# Editing a nanobody against a bacterial dehydratase

The target was the 3-hydroxymyristoyl/3-hydroxydecanoyl-(acyl carrier protein) dehydratase from Gammaproteobacteria.

Target sequence: MPEPFIVEADAPCVQGHFPGMPVVPGAWVLGKVHAALLARYPDCRVEALKKVKFLAPLLPDQTARISIDDRRWPRVHVSVEHPIEAADTVQILDASFVMSAA

Starting nanobody, numbered sequentially along the chain: QVQLQESGGGLVQPGGSLRLSCAASGFTEIVLYSSWVRQAPGEGREWVSRILPFFGSIYYADSVKGRFTIARDNVKNTLYLLMDSLKSDDTAVYYCARAVVGEYGSEMIEYWGQGTQVTVSS

Nothing here was measured: both the structures and the effects on binding were computed predictions.

## CDR1, CDR3 and the target's strand edge

Step 1 introduced L32D/Y33L/G56D/S106G, and with these edits the binder was predicted to grip the target far worse. In the parent sequence, meaning the best design so far, binder L32 had rested against target L49 and V52, while binder S106 shared a backbone hydrogen bond with target F54. Binder Y33 and G56 had only grazed the surface. The variant could not be placed reliably on the target. Putting a charged aspartate against two hydrophobic side chains was a plausible cause, though any of the four edits could have contributed.

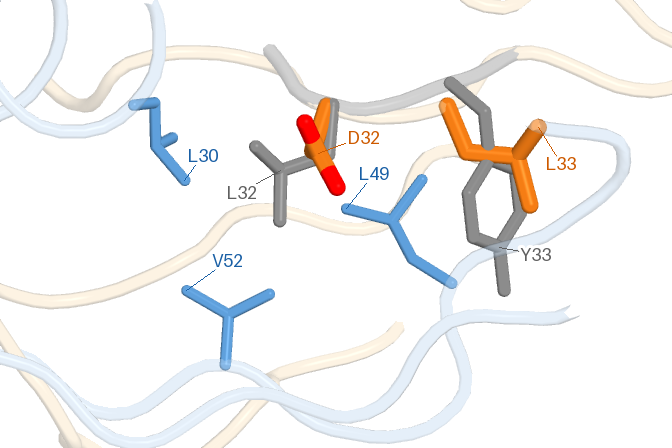
L32D/Y33L overlaid on the parent pose near target L30, L49 and V52, with old side chains gray, new ones orange and target residues blue. Dashes in these pictures mark polar contacts in a single prediction; the text counts only contacts that most of the models share.

Step 2 was G105I, which the model suggested left affinity far lower than before. Binder G105, in CDR3, had formed a backbone-to-backbone hydrogen bond with F54 on a target strand, and with isoleucine there no dependable pose emerged. Glycine needs little room and adopts backbone angles that β-branched residues resist, so in this sequence the loop may have been unable to accommodate the change.

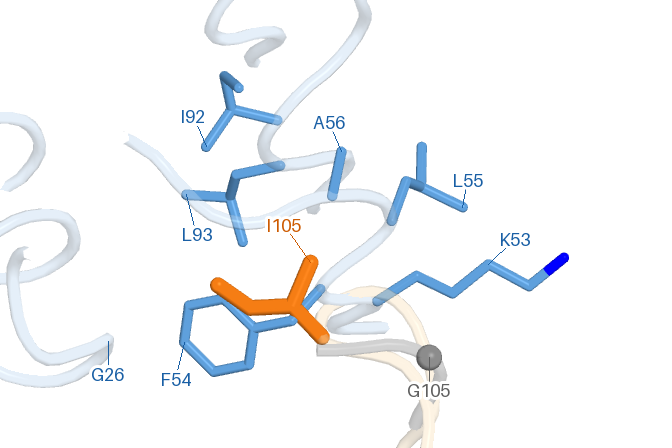
G105I overlaid on the parent pose near target K53, F54, L55 and A56.

Step 3 tried G102P, which, from what the model said, likely diminished binding. Binder G102 had only brushed target F54, and proline made no lasting contact. Further along CDR3, S106 lost its backbone bond to target F54 and M108 left target L49, although CDR2 gained hydrogen bonds to target H34 and E47. Proline's rigid ring probably disturbed the way the loop paired with the strand.

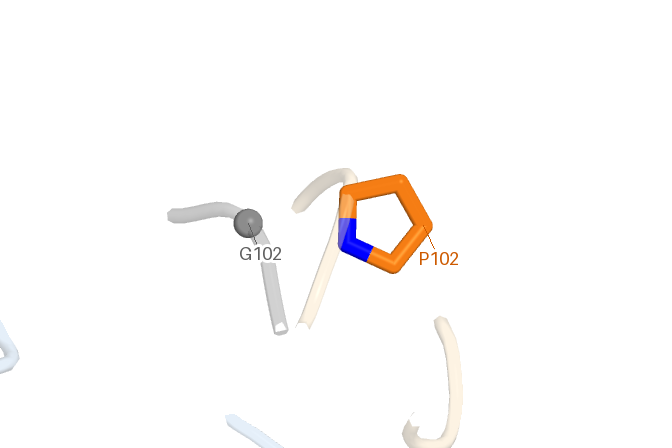
Close-up of G102P in the binder.

Step 4 combined E103I/M108V and, compared with the parent sequence, produced much looser predicted binding. Binder M108 had lain across target L49, K50 and V52 while pairing its backbone with that of V52, whereas binder E103 had hardly touched target F54. The variant's position was uncertain. A short, branched valine may have lacked methionine's reach, but its effect could not be separated from losing the glutamate.

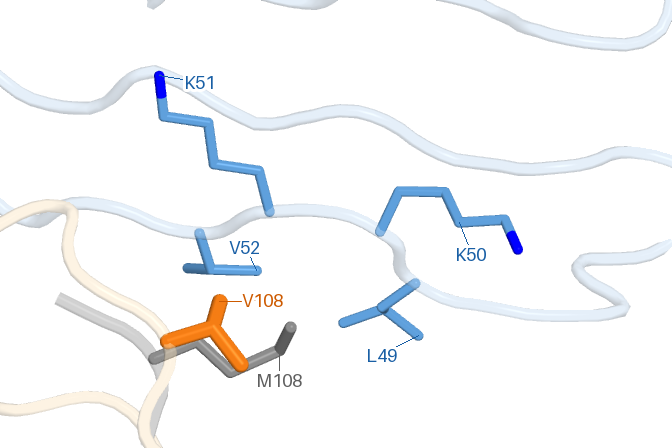
M108V overlaid on the parent pose near target L49, K50, K51 and V52.

Step 5 made G102R, and its predicted affinity came out about even with the parent sequence, so it was not kept. Arginine skimmed target F54 much as glycine had. Binder E103 gained packing against target P25 and G26, while binder M108 lost its contact with target K50. Position 102 could therefore hold a large side chain, suggesting that proline's problem had been its backbone.

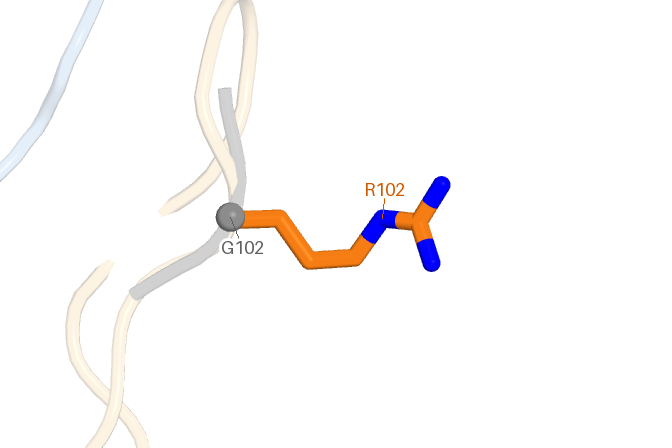
Close-up of G102R in the binder.

## The CDR2 face and the CDR3 side chains

Step 6 paired L52W/Y59S, which I'd call a heavy loser for predicted binding. Binder L52 had fitted against target E47 and A48, and binder Y59 had covered target R45, V46 and E47 while hydrogen bonding to target S100. The model found no convincing placement for the variant. Tryptophan may have crowded the strand, serine may have left too little contact, or both.

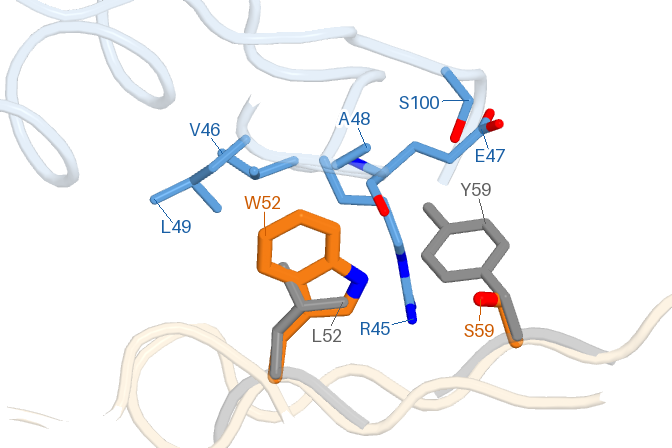
L52W/Y59S overlaid on the parent pose near target R45 through L49 and S100.

Step 7 brought L32I/L52D/Y59F/Y104R, and the binder was predicted to hold the target far more weakly. All four positions had made packing contacts, including binder Y104 against target A56 and P57, but the new contacts could not be read with confidence. Aspartate at binder position 52 would have put a negative charge beside target E47, making repulsion one possible explanation.

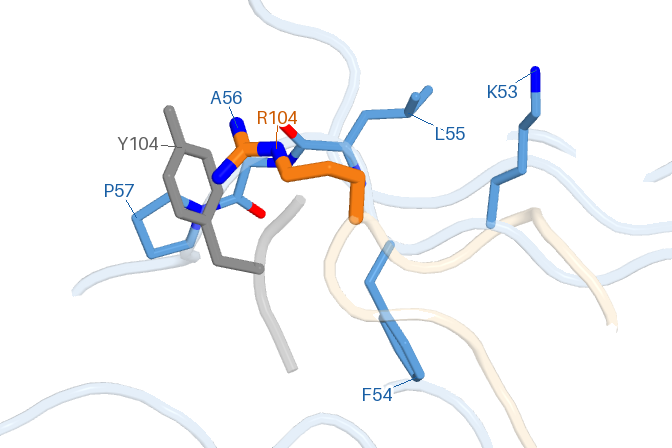
Y104R overlaid on the parent pose near target L55, A56 and P57.

Step 8 was E103R alone, and the model suggested that it left affinity far below the parent's. Binder E103 had made only a glancing contact with target F54, which did not explain so large a loss, and the variant had no trustworthy pose. A long, positively charged side chain may have been a poor fit for the space the glutamate occupied.

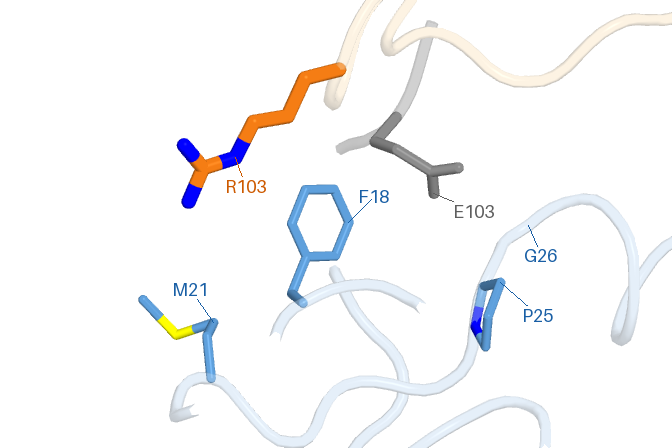
E103R near target F18, M21, P25 and G26.

Step 9 applied I30V/L52D/E103L/Y104K, which according to the model likely weakened binding greatly. Binder I30 had packed against G26 and A27 on a target helix, where valine would offer one carbon less. The set also repeated the aspartate near target E47, removed binder E103 and exchanged an aromatic ring for lysine. Without a reliable complex, the loss could not be assigned to one edit.

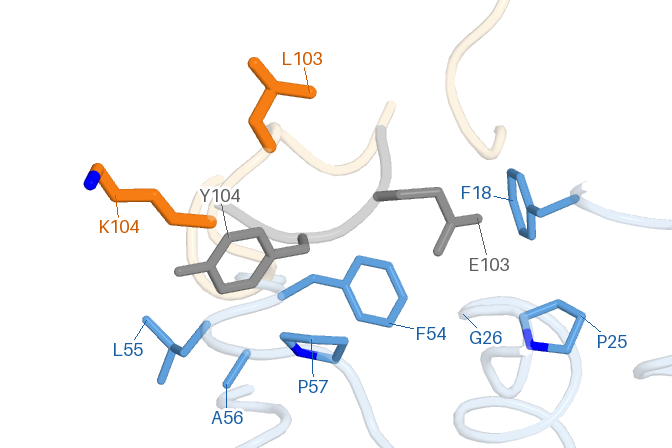
E103L/Y104K overlaid on the parent pose near target F18, P25, F54 and P57.

Step 10 put R50Y/F55I/Y59G/G102I into the binder and produced much looser computed binding than the parent sequence. Binder F55 had nestled among target H34, V46, L49 and F97, and binder R50 had hydrogen bonded to the backbone of target E47. The variant was not docked with any certainty. Isoleucine may have underfilled that largely hydrophobic pocket, while the edits at binder positions 50 and 59 could have removed neighboring support.

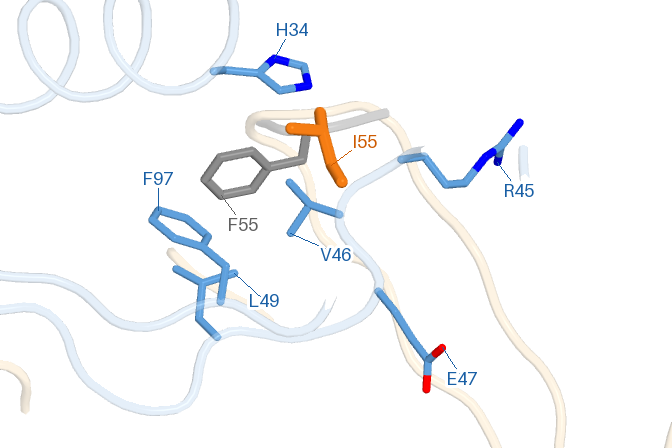
F55I overlaid on the parent pose near target H34, V46, L49 and F97.

Step 11 tested I30V/L32I/G102D/M108Q, whose predicted affinity came out far behind the parent sequence. Binder L32 and M108 had both covered target L49 and V52. The new arrangement was unresolved, but a differently branched isoleucine and a polar glutamine may have matched this hydrophobic patch poorly. The other two edits could not be excluded.

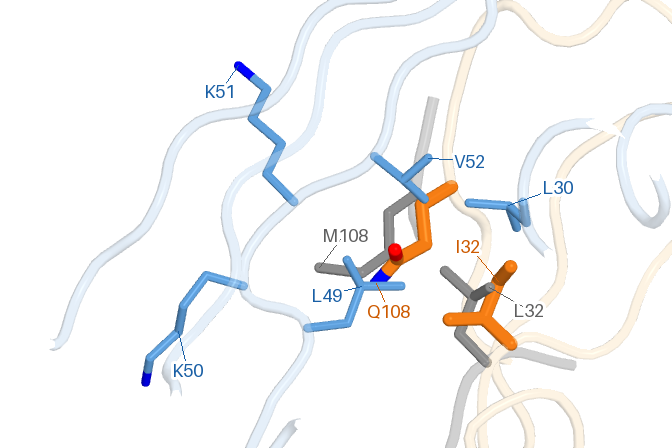
L32I/M108Q near target L30, L49, K50 and V52.

Step 12 was E103Y/E107L, and I'd call it a loser for modelled binding. Binder E107 had packed against target K53 and formed a salt bridge with it, something leucine cannot do. The variant's pose was doubtful, however, and replacing binder E103 had already proved costly alone, so this did not establish the salt bridge's value. The parent sequence was still the starting nanobody.

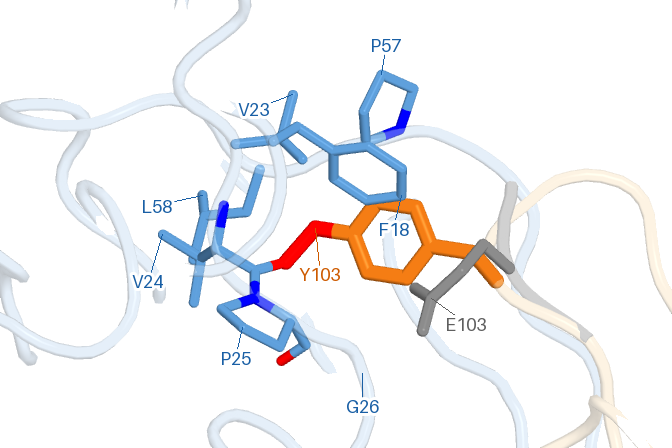
E103Y near target F18, V23, V24, P25 and G26.

## The CDR3 base and the aromatic contacts

Step 13 made I109T, and with it the binder was predicted to grip the target better. Neither isoleucine nor threonine held a consistent contact with the target, so the contacts did not explain the gain. A smaller, more polar residue next to binder M108 might have helped CDR3 settle. I109T entered the parent sequence.

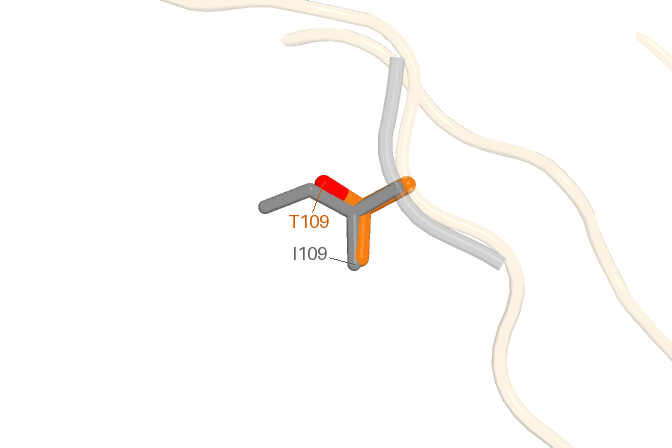
Close-up of I109T in the binder.

Step 14 added S34M/F54I/Y104I/G105I, which the model suggested left affinity higher than before. The binder's own F54 had touched target A27, L30 and G31, and isoleucine kept the first two. Binder Y104 had spanned target L55, A56 and P57, whereas I104 retained only P57. Binder I105 lay lightly against target F54, L55 and A56 without glycine's backbone bond, and binder position 34 stayed out of regular contact.

Elsewhere, binder I30 gained packing on target G26, and binder L52 on target A48 and L49, so trimming the two rings may have let the other contacts seat more closely. G105I had been very damaging alone, which suggested that its effect depended on the surrounding sequence. No single edit could take the credit, and all four were carried forward.

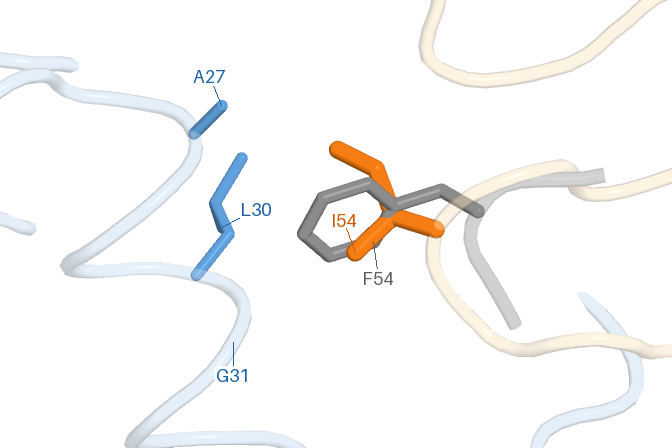
Binder F54I near target A27, L30 and G31.

Step 15 followed with Y59V/I104V, which, going by the model, likely enhanced binding. Binder Y59 had packed along target R45, V46 and E47 and hydrogen bonded to target R45 and S100, but valine kept only the E47 packing. Binder V104 just reached target P57, and binder F55 gained a contact with target L30. The shrinking contacts did not account for the improvement, although smaller side chains may have let binder F55 settle further into its pocket. Both edits joined the parent sequence.

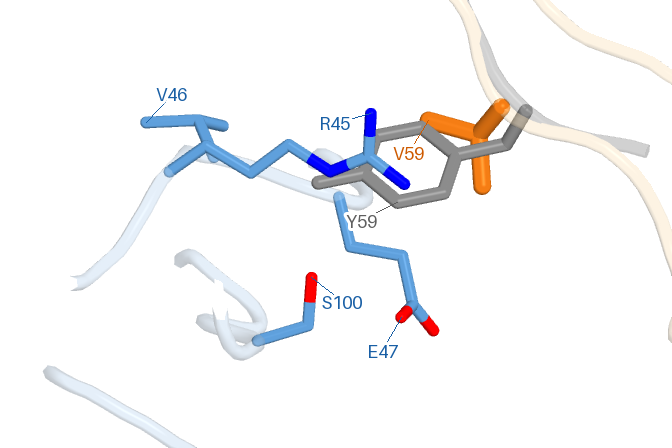
Y59V near target R45, V46, E47 and S100.

## Along the target from R45 to A56

Step 16 introduced L32F/S57R and, relative to the updated parent sequence, produced far looser predicted binding. Binder L32 had still sat on target L49 and V52, and the small binder S57 had hydrogen bonded to the backbone of target V46. No credible pose was obtained. Both edits added bulk where the chains already met closely, so crowding at either site was a reasonable inference.

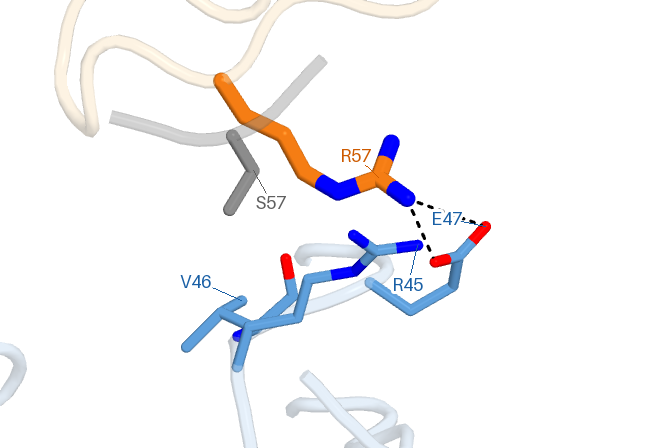
S57R near target R45, V46 and E47.

Step 17 tried Y33I, and its computed affinity came out roughly level with the parent sequence. Isoleucine packed against target L49 as tyrosine had, suggesting that this contact did not require a ring or a hydroxyl. Binder L52 gained contact with target V46, and binder I105 formed a backbone bond with target F54, without a clear net benefit. The edit was not kept.

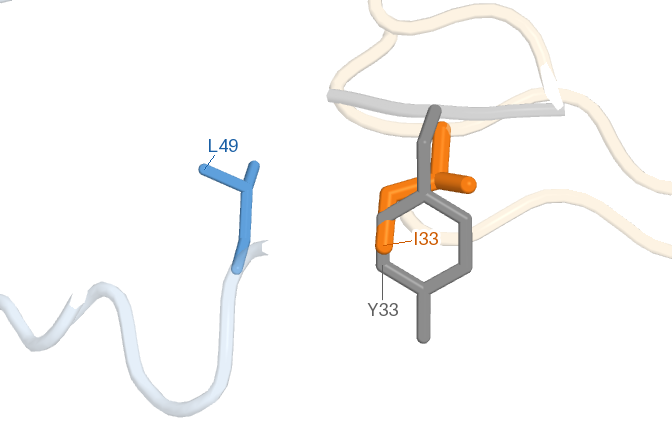
Y33I beside target L49.

Step 18 combined G102N/I105L, which I'd call a loser by a wide margin for predicted binding. Binder N102 grazed target F54 just as glycine had. Binder L105 bonded to the backbone of target F54 and packed against target L55, both only lightly touched by I105, and binder E103 gained contact with target P25. These additions did not explain the loss, and they showed that a fuller set of contacts need not mean a better prediction.

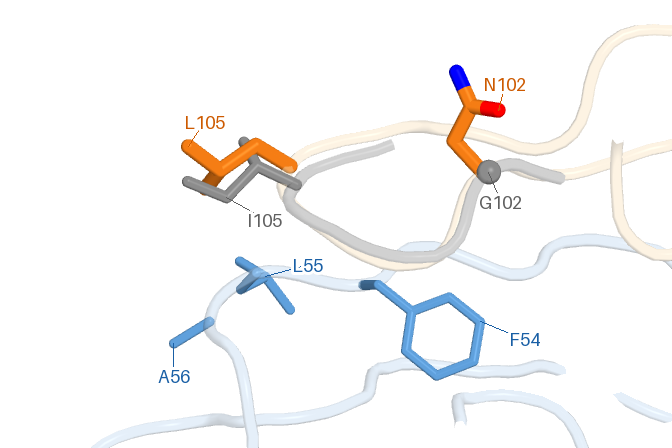
G102N/I105L near target F54, L55 and A56.

Step 19 made R50N/L52Q/S57N/V101I, and the binder was predicted to grip the target about the same. Binder N50 and N57 preserved the hydrogen bonds to the backbone of target E47 and V46, respectively, and binder Q52 bonded to both. Binder I101 added target K53 to valine's contacts with target V52 and F54, and binder I105 gained its backbone bond to target F54.

In exchange, binder positions 50 and 52 stopped packing on target A48, binder I30 left target G26 and A27, and binder F55 lost a backbone hydrogen bond to target H34. Neutral amides seemed to suit the exposed strand backbone, with gains and losses perhaps cancelling. These edits were not carried forward.

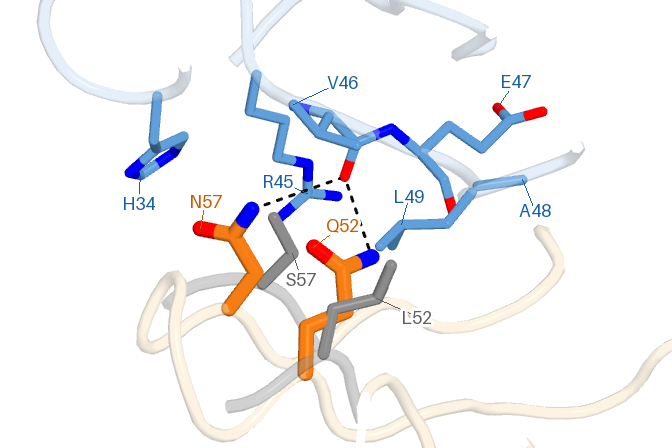
L52Q/S57N near target H34 and R45 through L49.

## The whole interface

The best design was the one from step 15. It carried S34M/F54I/Y59V/Y104V/G105I/I109T, had a confidently modelled interface, and was predicted to bind far better than the starting nanobody.

Final sequence: QVQLQESGGGLVQPGGSLRLSCAASGFTEIVLYMSWVRQAPGEGREWVSRILPIFGSIVYADSVKGRFTIARDNVKNTLYLLMDSLKSDDTAVYYCARAVVGEVISEMTEYWGQGTQVTVSS

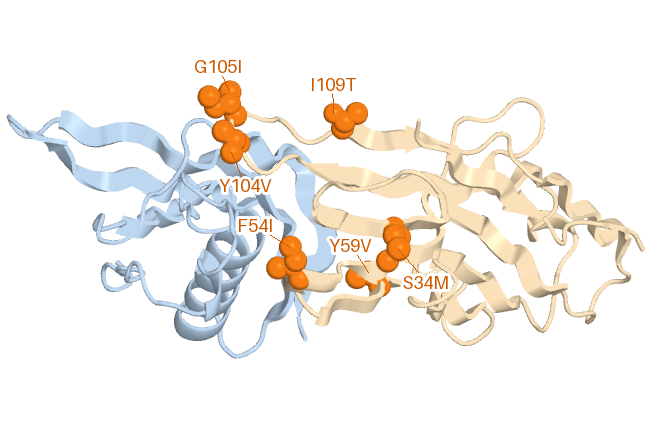
The final complex, with the target pale blue, the binder pale orange and side chains that differ from the start as orange spheres.

The predictions favored a binder that followed the target's exposed strand backbone and covered the hydrophobic surface beside it. Binder R50 and S57 supplied polar side chains for the backbone of target E47 and V46, while binder S106 and M108 paired their backbones with target F54 and V52. Aromatic binder F55 filled the pocket formed by target L30, H34, V46, L49 and F97. Nonpolar binder L32 and M108 covered target L49 and V52, with binder I30 and I54 against the helix. Two binder glutamates also remained: E103, which finally packed on target F18 and bonded to the backbone of target G26, and E107, against target K53.

Smaller aliphatic residues were favored over aromatic rings at binder positions 54, 59 and 104, though only in combinations, as was isoleucine at 105. Threonine at 109 was the only edit predicted to help on its own. The clearest things to avoid in the binder were proline at 102, arginine at 103 and G105I without accompanying changes. On the weaker evidence of grouped edits, the predictions also disfavored aspartate or large rings at 32 and 52, arginine at 57, and replacing F55 or M108.